# A nanobody against a two-component response regulator

The target is a two-component response regulator, or possibly one domain of it.

Target sequence: MAEKPYILIIEDDPYILKMYELKLGMEGYEVKTAINGKIGVDKVSERKPDLILLDILMPEMDGFEVLEHLKGDPDTKNLPVLVLSNLGQEDHINKAMSFGVQGFIVKSQYTPSQVVDAIKGVIKKK

Starting nanobody (VHH) sequence: QVQLQESGGGLVQAGGSLRLSCAASGSGYVTSTMGWYRQAPGKEREFVAGISSSRRTNYADSVKGRFTISRDNDTVYLQMNSLKPEDTAVYYCAALFSKPSSPGFLRLYWGQGTQVTVSS

Computed backbone of the complex, before any changes:
């Protein structure tokens, strides 16, 4: 029995969260949101997503701290993560690669619809 | 399309050295960060070393001081010195690629792997 792919979006901007939740929901995905890294880690523990869409720059627990938590836990370390960033800084890309993320999007270079299309390309291989 | 081709694996005695190479190719693709992972029998794949396009490096703690990553354009190298039996694994080249039309969308690609066996 096929279930909708489950996407968890971890992003501190509530307008960005709502926009992606709506757009990805319209594409047939089950979408949950987390407004910070701590809520994101808690929601992964409750139910494992098929893809984690992870913003790096967040207050309290940033995206790299989320990756440290996920990759340090055998139950979550293999979950696919697609990192979002406003800037394509080499240090961020280098660090994301060291966690084995599935991809990295410099979201400031794309429209929201283009980001959604890129996400669809990544998750359909599940 | 995107291809990563490893070479340089083999059998070596403990204390010895090997140099791995990985050539990245793909018409219409640009490489970003490249690196190496390894997977020992019965274990999870683990990060070994990475190098950015500006040649900034990072290493797993288990290999610091023994392994050196370097890069010449789209070819990445791993010099492995003072090899131990615990270094026995399949070594995978990995790279983030983008298309010129989508330079800010990087995807991770993997090579086929090359076997490194370190005997006592």
């Amino acid at each position: 029995m096929a279930e909708k792919p489950y996407i968890l979006i971890i992003e501190d901007d509530p307008y960005i969260l709502k926009m992606y939740e709506l757009k990805l929901g319209m594409e047939g995905y089950e979408v949950k949101t987390a407004i910070n890294g701590k809520i994101g880690v808690d929601k992964v523990s409750e139910r494992k997503p098929d893809l984690i869409l992870l913003d790096i720059l967040m207050p309290e627990m940033d995206g790299f701290e989320v990756l440290e938590h996920l990759k340090g836990d055998p139950d979550t370390k293999n979950l696919p993560v697609l990192v979002l960033s406003n800037l394509g800084q080499e240090d961020h890309i280098n660090k994301a690669m060291s966690f084995g993320v599935q991809g990295f999007i410099v979201k400031s270079q794309y429209t929201p619809s283009q980001v959604v299309d890129a996400i669809k390309g990544v998750i359909k291989k599940k | 399309q995107v291809q990563l081709q490893e070479s340089g694996g083999g059998l070596v005695q403990a204390g010895g050295s090997l140099r791995l190479s990985c050539a990245a190719s793909g018409s219409g693709y640009v490489t970003s960060t490249m690196g190496w992972y390894r997977q020992a029998p019965g274990k999870e794949r683990e990060f070994v070393a990475g190098i950015s396009s500006s040649r900034r490096t990072n290493y797993a703690d288990s290999v610091k001081g023994r392994f050196t990553i370097s890069r010449d354009n789209d070819t990445v190298y791993l010099q492995m010195n003072s090899l131990k039996p615990e270094d026995t694994a399949v070594y995978y080249c990995a790279a983030l690629f983008s298309k010129p039309s989508s330079p800010g969308f990087l995807r991770l690609y993997w090579g086929q792997g090359t076997q490194v066996t370190v005997s006592s």

Numbering is sequential along each chain, not by an antibody scheme. The site spans the target's helix from Glu90 to Phe99, the strand from Gly103 to Val106, and the region from Gln109 to Lys125. The binder's CDR1, CDR2 and framework meet the first helix, while CDR3 pairs with the strand.

All structures and outcomes here come from prediction, not from measurement. Each mutant is compared with the parent, the best design up to that point. Substitutions are always in the binder.

## 1. Position 105

This mutant has leucine in place of Phe105, a CDR3 residue that rests on the target's Ile105, Ala118 and Val122 and hydrogen-bonds through its backbone to Tyr110. The substitution is computed to be strongly favorable, and the mutant becomes the parent.

Leucine gives up Val122 and that bond but packs against the target's Ile105, Tyr110 and Ala118. Binder Leu108 also gains contact with target Val101 and Gln102. A smaller, flexible side chain may let the loop settle better along the strand.

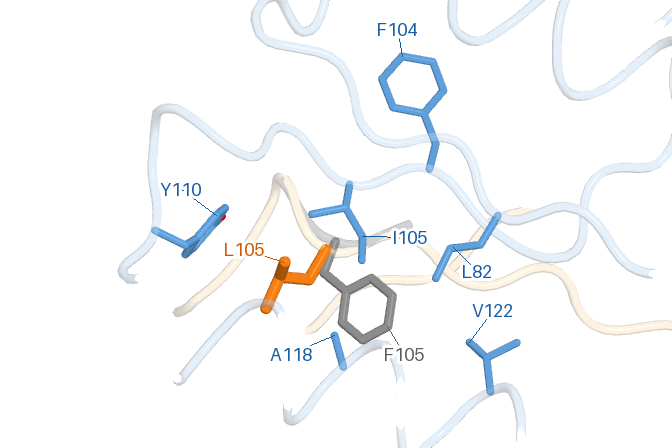
Leucine in place of Phe105 near target Ile105, Tyr110, Ala118 and Val122, with the old side chain gray, the new one orange and target residues blue. These views use one predicted model apiece and draw its polar contacts as dashes; the text follows the consensus of the predictions, so the two can differ.

## 2. Positions 34 and 102

Tryptophan in place of Met34 comes with aspartate in place of Ser102. The CDR1 methionine grazes target Met97, and the CDR3 serine lies against target Tyr110. Together they are computed to be strongly unfavorable.

No reliable binding pose emerges. Tryptophan may crowd the nanobody's core, or aspartate may be poorly hydrated at the interface, but their effects cannot be separated.

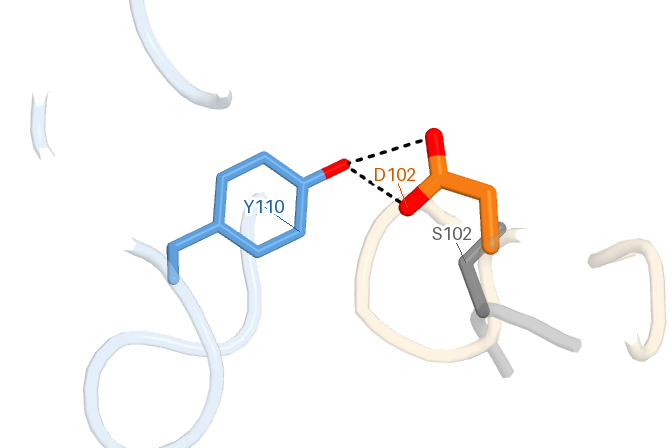
Aspartate in place of Ser102, beside target Tyr110.

## 3. Position 103

Threonine in place of Pro103 changes a CDR3 residue that only brushes target Tyr110. The result is computed to be markedly unfavorable.

Threonine hydrogen-bonds to target Gln109, and neighboring backbone bonds appear. However, binder Thr33 loses its bond to target Asn94, and binder Arg107 leaves target Gly121 and Val122. Proline's rigidity probably helps position the loop.

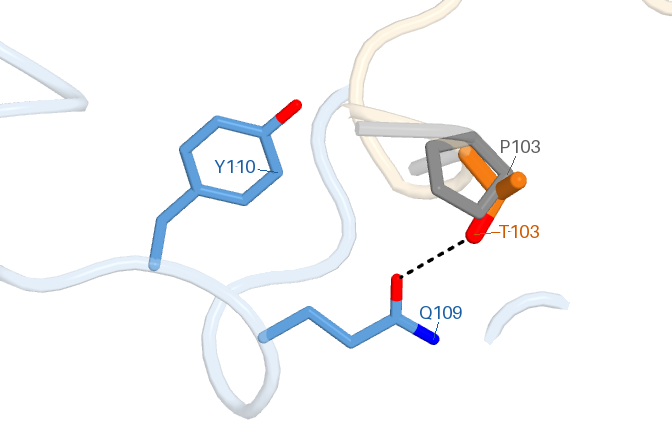
Threonine in place of Pro103, with target Gln109 and Tyr110.

## 4. Positions 103 and 106

This mutant carries glycine in place of both Pro103 and Leu106. The proline skims target Tyr110, while the leucine packs on target Ile93 and Phe104 and pairs with the latter's backbone. The combination is computed to be highly unfavorable.

The complex cannot be modelled with confidence. Losing a hydrophobic anchor and loosening the loop are both plausible causes.

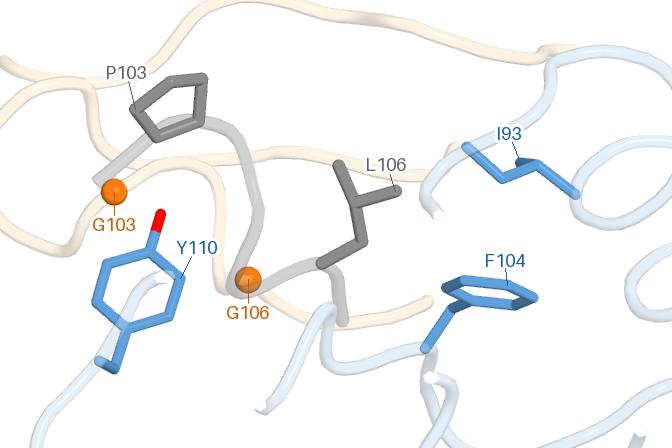
Glycine in place of Pro103 and Leu106, laid onto the parent's pose near target Ile93, Phe104 and Tyr110.

## 5. Position 106

Phenylalanine in place of Leu106 puts a ring where leucine meets target Ile93 and Phe104. It is computed to be unfavorable by a wide margin.

The local contacts survive and polar ones appear elsewhere, but binder Thr33 loses its bond to target Asn94, and binder Arg107 and Leu108 lose packing on target Val122 and Val101, respectively. A space suited to leucine may accept the ring only by shifting the binder.

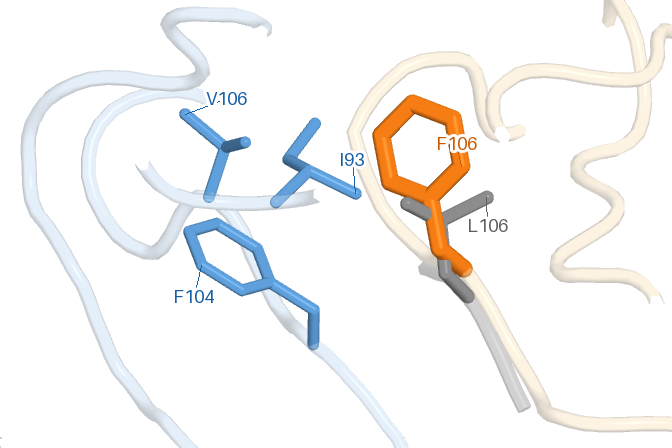
Phenylalanine in place of Leu106, with target Ile93, Phe104 and Val106.

## 6. Position 96

Here tryptophan stands in place of Leu96, which packs on target Met97 from the base of CDR3. The substitution is computed to be strongly unfavorable.

No dependable pose is found. The fused rings may be too bulky for the space between the binder and the target's helix.

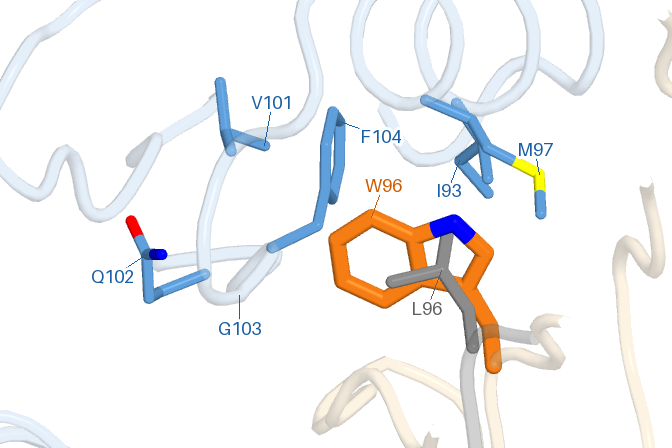
Tryptophan in place of Leu96, near target Ile93, Met97, Val101 and Phe104.

## 7. Position 108

Phenylalanine in place of Leu108 alters a CDR3 residue that touches target Met97, Gly100, Val101 and Gln102 and pairs with the Gln102 backbone. This mutant is computed to be much less favorable than the parent.

The ring keeps the target's Met97 and Gln102, including the backbone bond, but loses Gly100 and Val101. A salt bridge from binder Glu44 to target Lys77 does not compensate. Leucine probably follows this turn more closely than a flat ring can.

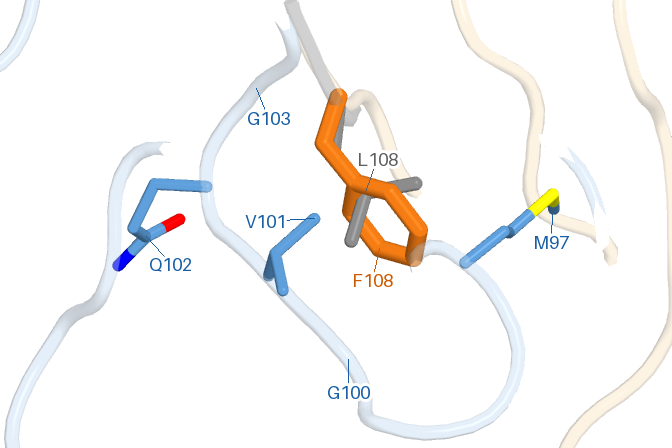
Phenylalanine in place of Leu108, with target Met97, Gly100, Val101 and Gln102.

## 8. Position 96

Isoleucine in place of Leu96 reshapes the side chain touching target Met97 without changing its size. The effect is computed to be sharply unfavorable.

The prediction settles on no trustworthy pose. Isoleucine branches next to the backbone, which suggests that shape matters here as well as volume.

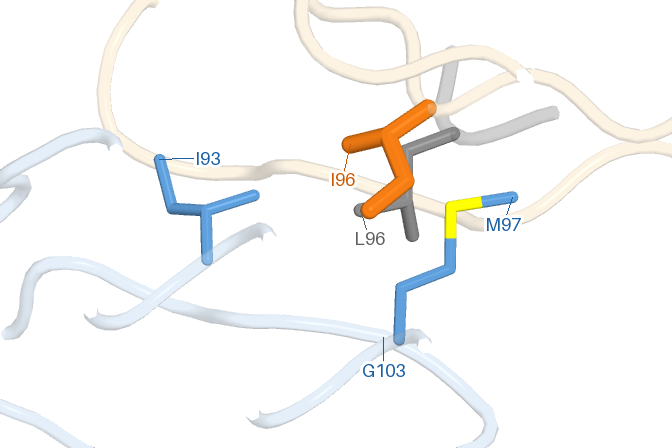
Isoleucine in place of Leu96, near target Ile93, Met97 and Gly103.

## 9. Position 107

Glutamate in place of Arg107 reverses a CDR3 charge. The arginine lies on target Val122 and hydrogen-bonds to the backbone of target Gly121. The reversal is computed to be unfavorable.

Glutamate forms a salt bridge with target Lys125 but loses both of arginine's contacts. An exposed ion pair may be worth less than a long side chain covering the valine.

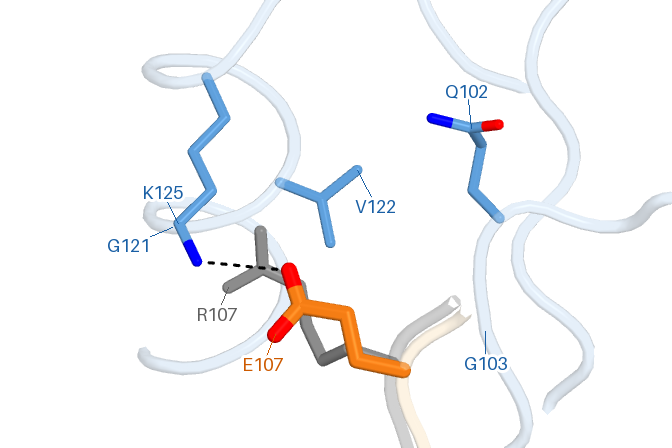
Glutamate in place of Arg107, with target Gly121, Val122 and Lys125.

## 10. Position 34

This mutant has threonine in place of Met34, which has only glancing contact with target Met97. The change is computed to be heavily unfavorable.

Threonine touches that residue just as lightly, and binder Leu108 loses target Gly100 while backbone bonds appear elsewhere. These shifts hardly explain the penalty. Methionine may support CDR1 from within the fold.

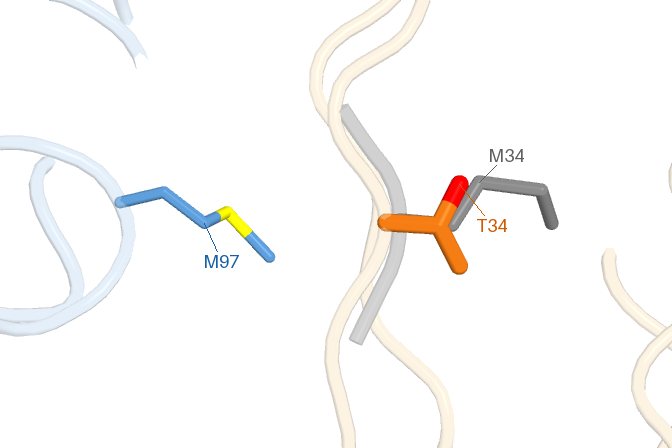
Threonine in place of Met34, near target Met97.

## 11. Position 96

Phenylalanine in place of Leu96 brings a single aromatic ring to the contact with target Met97. The substitution is computed to be favorable and is carried forward in the new parent.

The ring keeps the target's Met97 and also reaches Ile93, Val101 and Gly103, spanning helix and strand. Binder Tyr37 gains a bond to the target's Ser98 backbone, although binder Arg107 loses its bond to target Gly121. Phenylalanine seems to fill a hollow that leucine leaves partly empty, without tryptophan's bulk or isoleucine's early branch.

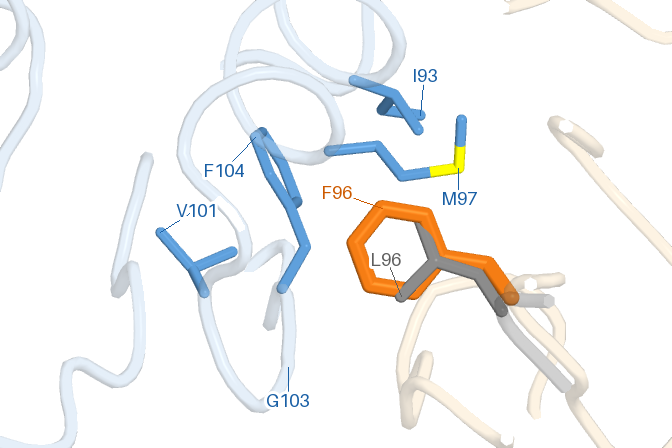
Phenylalanine in place of Leu96, with target Ile93, Met97, Val101 and Gly103.

## 12. Positions 104 and 106

Tyrosine in place of Gly104 accompanies valine in place of Leu106. The glycine's backbone bonds to target Val106 and Tyr110, and the leucine contacts target Ile93 and Phe104. As a pair, they are computed to be unfavorable.

The backbone bonds remain, and tyrosine packs on target Val106, Gln109 and Tyr110, but valine falls short of target Ile93. Either that gap or the loss of glycine's flexibility could be responsible.

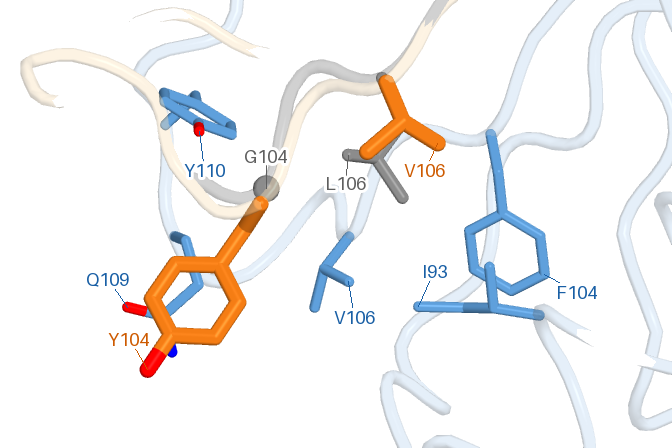
Tyrosine in place of Gly104 and valine in place of Leu106, with target Ile93, Phe104, Val106, Gln109 and Tyr110.

## 13. Position 100

Isoleucine in place of Pro100 changes a CDR3 residue with no persistent target contact. The substitution is computed to be roughly neutral, so the parent stays.

Isoleucine also stays clear of the target, suggesting that this part of the loop has some latitude.

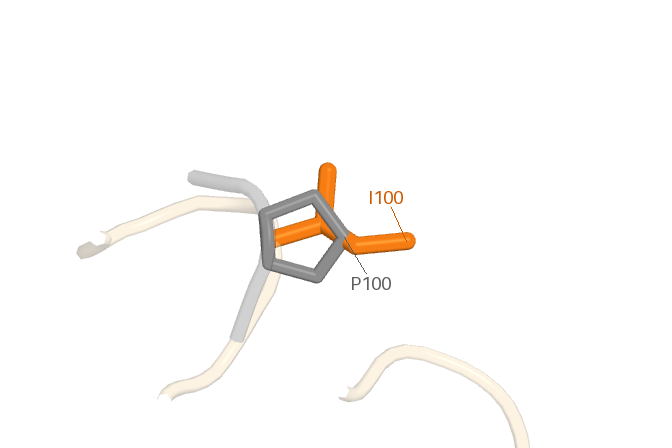
Isoleucine in place of Pro100, with no target residue close enough to draw.

## 14. Position 50

Phenylalanine in place of Gly50 adds a side chain where CDR2 scarcely reaches target Met97. The addition is computed to be unfavorable.

The ring packs on target Asn94 and Ser98, while binder Thr33 loses its packing on that asparagine. It may be displacing a better partner from a polar stretch of helix.

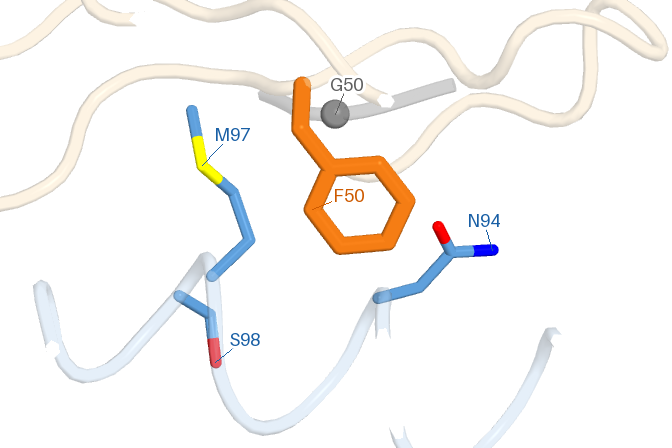
Phenylalanine in place of Gly50, with target Asn94, Met97 and Ser98.

## 15. Position 104

Tryptophan in place of Gly104 enlarges a residue whose backbone bonds to target Val106 and Tyr110. Relative to the parent, it is computed to be unfavorable.

Tryptophan keeps the bond to the target's Val106 and spreads over Ile105, Gln109, Tyr110, Gln114 and Ala118. Yet its backbone bond to target Tyr110 disappears, and binder Ser102 and Leu105 lose their packing on that tyrosine. As may also hold for tyrosine at this position, a large ring seems to suit the loop less well than glycine.

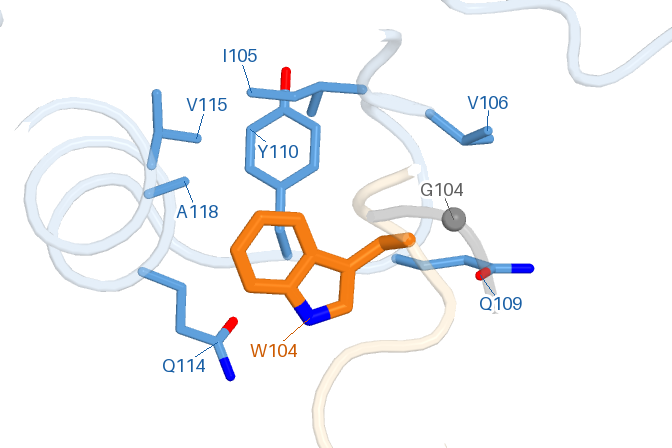
Tryptophan in place of Gly104, with target Ile105, Gln109, Tyr110, Gln114 and Ala118.

## 16. Position 107

Asparagine in place of Arg107 shortens and neutralizes the side chain resting on target Val122. This is computed to be an unfavorable exchange.

Asparagine merely brushes target Gln102, Gly103 and Val122. Glutamate also loses the valine packing, so arginine's reach is probably what matters.

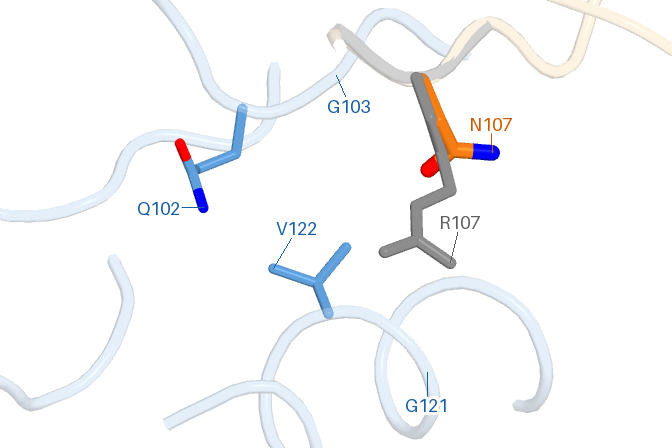
Asparagine in place of Arg107, with target Gln102, Gly103, Gly121 and Val122.

## 17. Positions 32 and 53

Asparagine in place of Ser32, in CDR1, comes with arginine in place of Ser53, in CDR2. The serines lightly touch target Ile93 and Glu90, respectively. The pair is computed to be favorable, and both substitutions are kept.

The new side chains remain just as peripheral, so contacts do not explain the gain. Arginine might attract target Glu90 at a distance, but neither substitution can be credited alone.

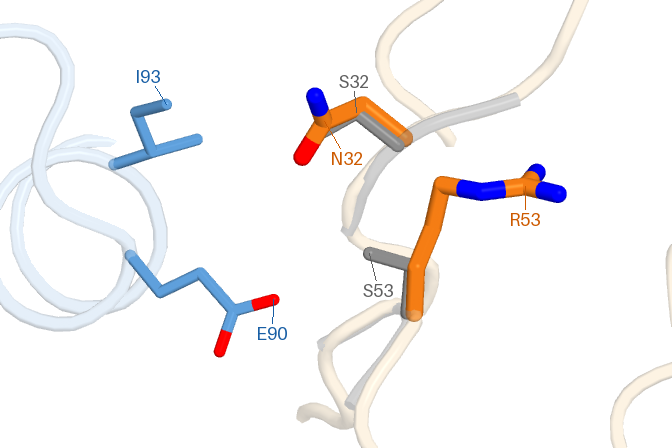
Asparagine in place of Ser32 and arginine in place of Ser53, with target Glu90 and Ile93.

## The resulting design

The best design overall is mutant 17, carrying Asn32, Arg53, Phe96 and Leu105. It is computed to be far more favorable than the start, with a confidently predicted interface.

Final sequence: QVQLQESGGGLVQAGGSLRLSCAASGSGYVTNTMGWYRQAPGKEREFVAGISRSRRTNYADSVKGRFTISRDNDTVYLQMNSLKPEDTAVYYCAAFFSKPSSPGLLRLYWGQGTQVTVSS

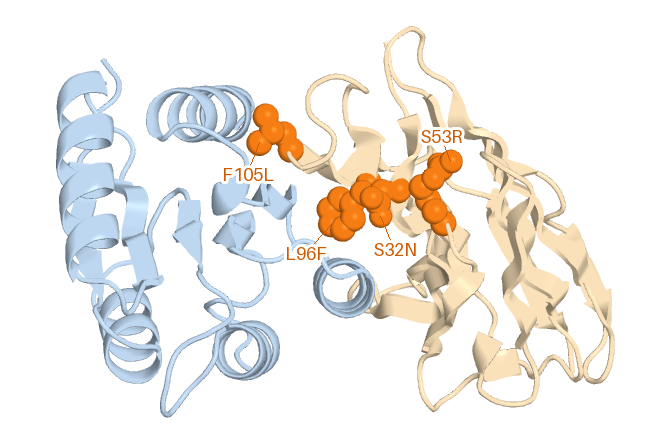
The whole final complex, with the target pale blue, the binder pale orange and the side chains that differ from the start as orange spheres.

## What the predictions favor

The predictions favor a CDR3 whose backbone at positions 104, 106 and 108 pairs with the target's Val106, Phe104 and Gln102, supported by closely fitted hydrophobic side chains. Binder Phe96 covers the hollow by target Met97, Leu105 lies on target Ile105, Tyr110 and Ala118, Leu106 meets target Ile93 and Phe104, and Leu108 follows the turn around target Gly100. Binder Arg107 is preferred over target Val122, despite the like charge of nearby Lys125.

The target's first helix takes mostly polar partners. Binder Thr33 bonds to its Asn94, Ser52 and Ser54 to its Glu90, Arg56 to its Asp91, and Tyr37 to its backbone, though these positions are not varied here. Binder Asn32 and Arg53 are supported only as a pair.

The models argue for keeping the binder's Met34, Gly50, Pro103 and Gly104. They disfavor phenylalanine at binder positions 105, 106 and 108, tryptophan or isoleucine at 96, and shorter polar side chains at 107. An added hydrogen bond, salt bridge or ring tends not to help when it displaces existing packing.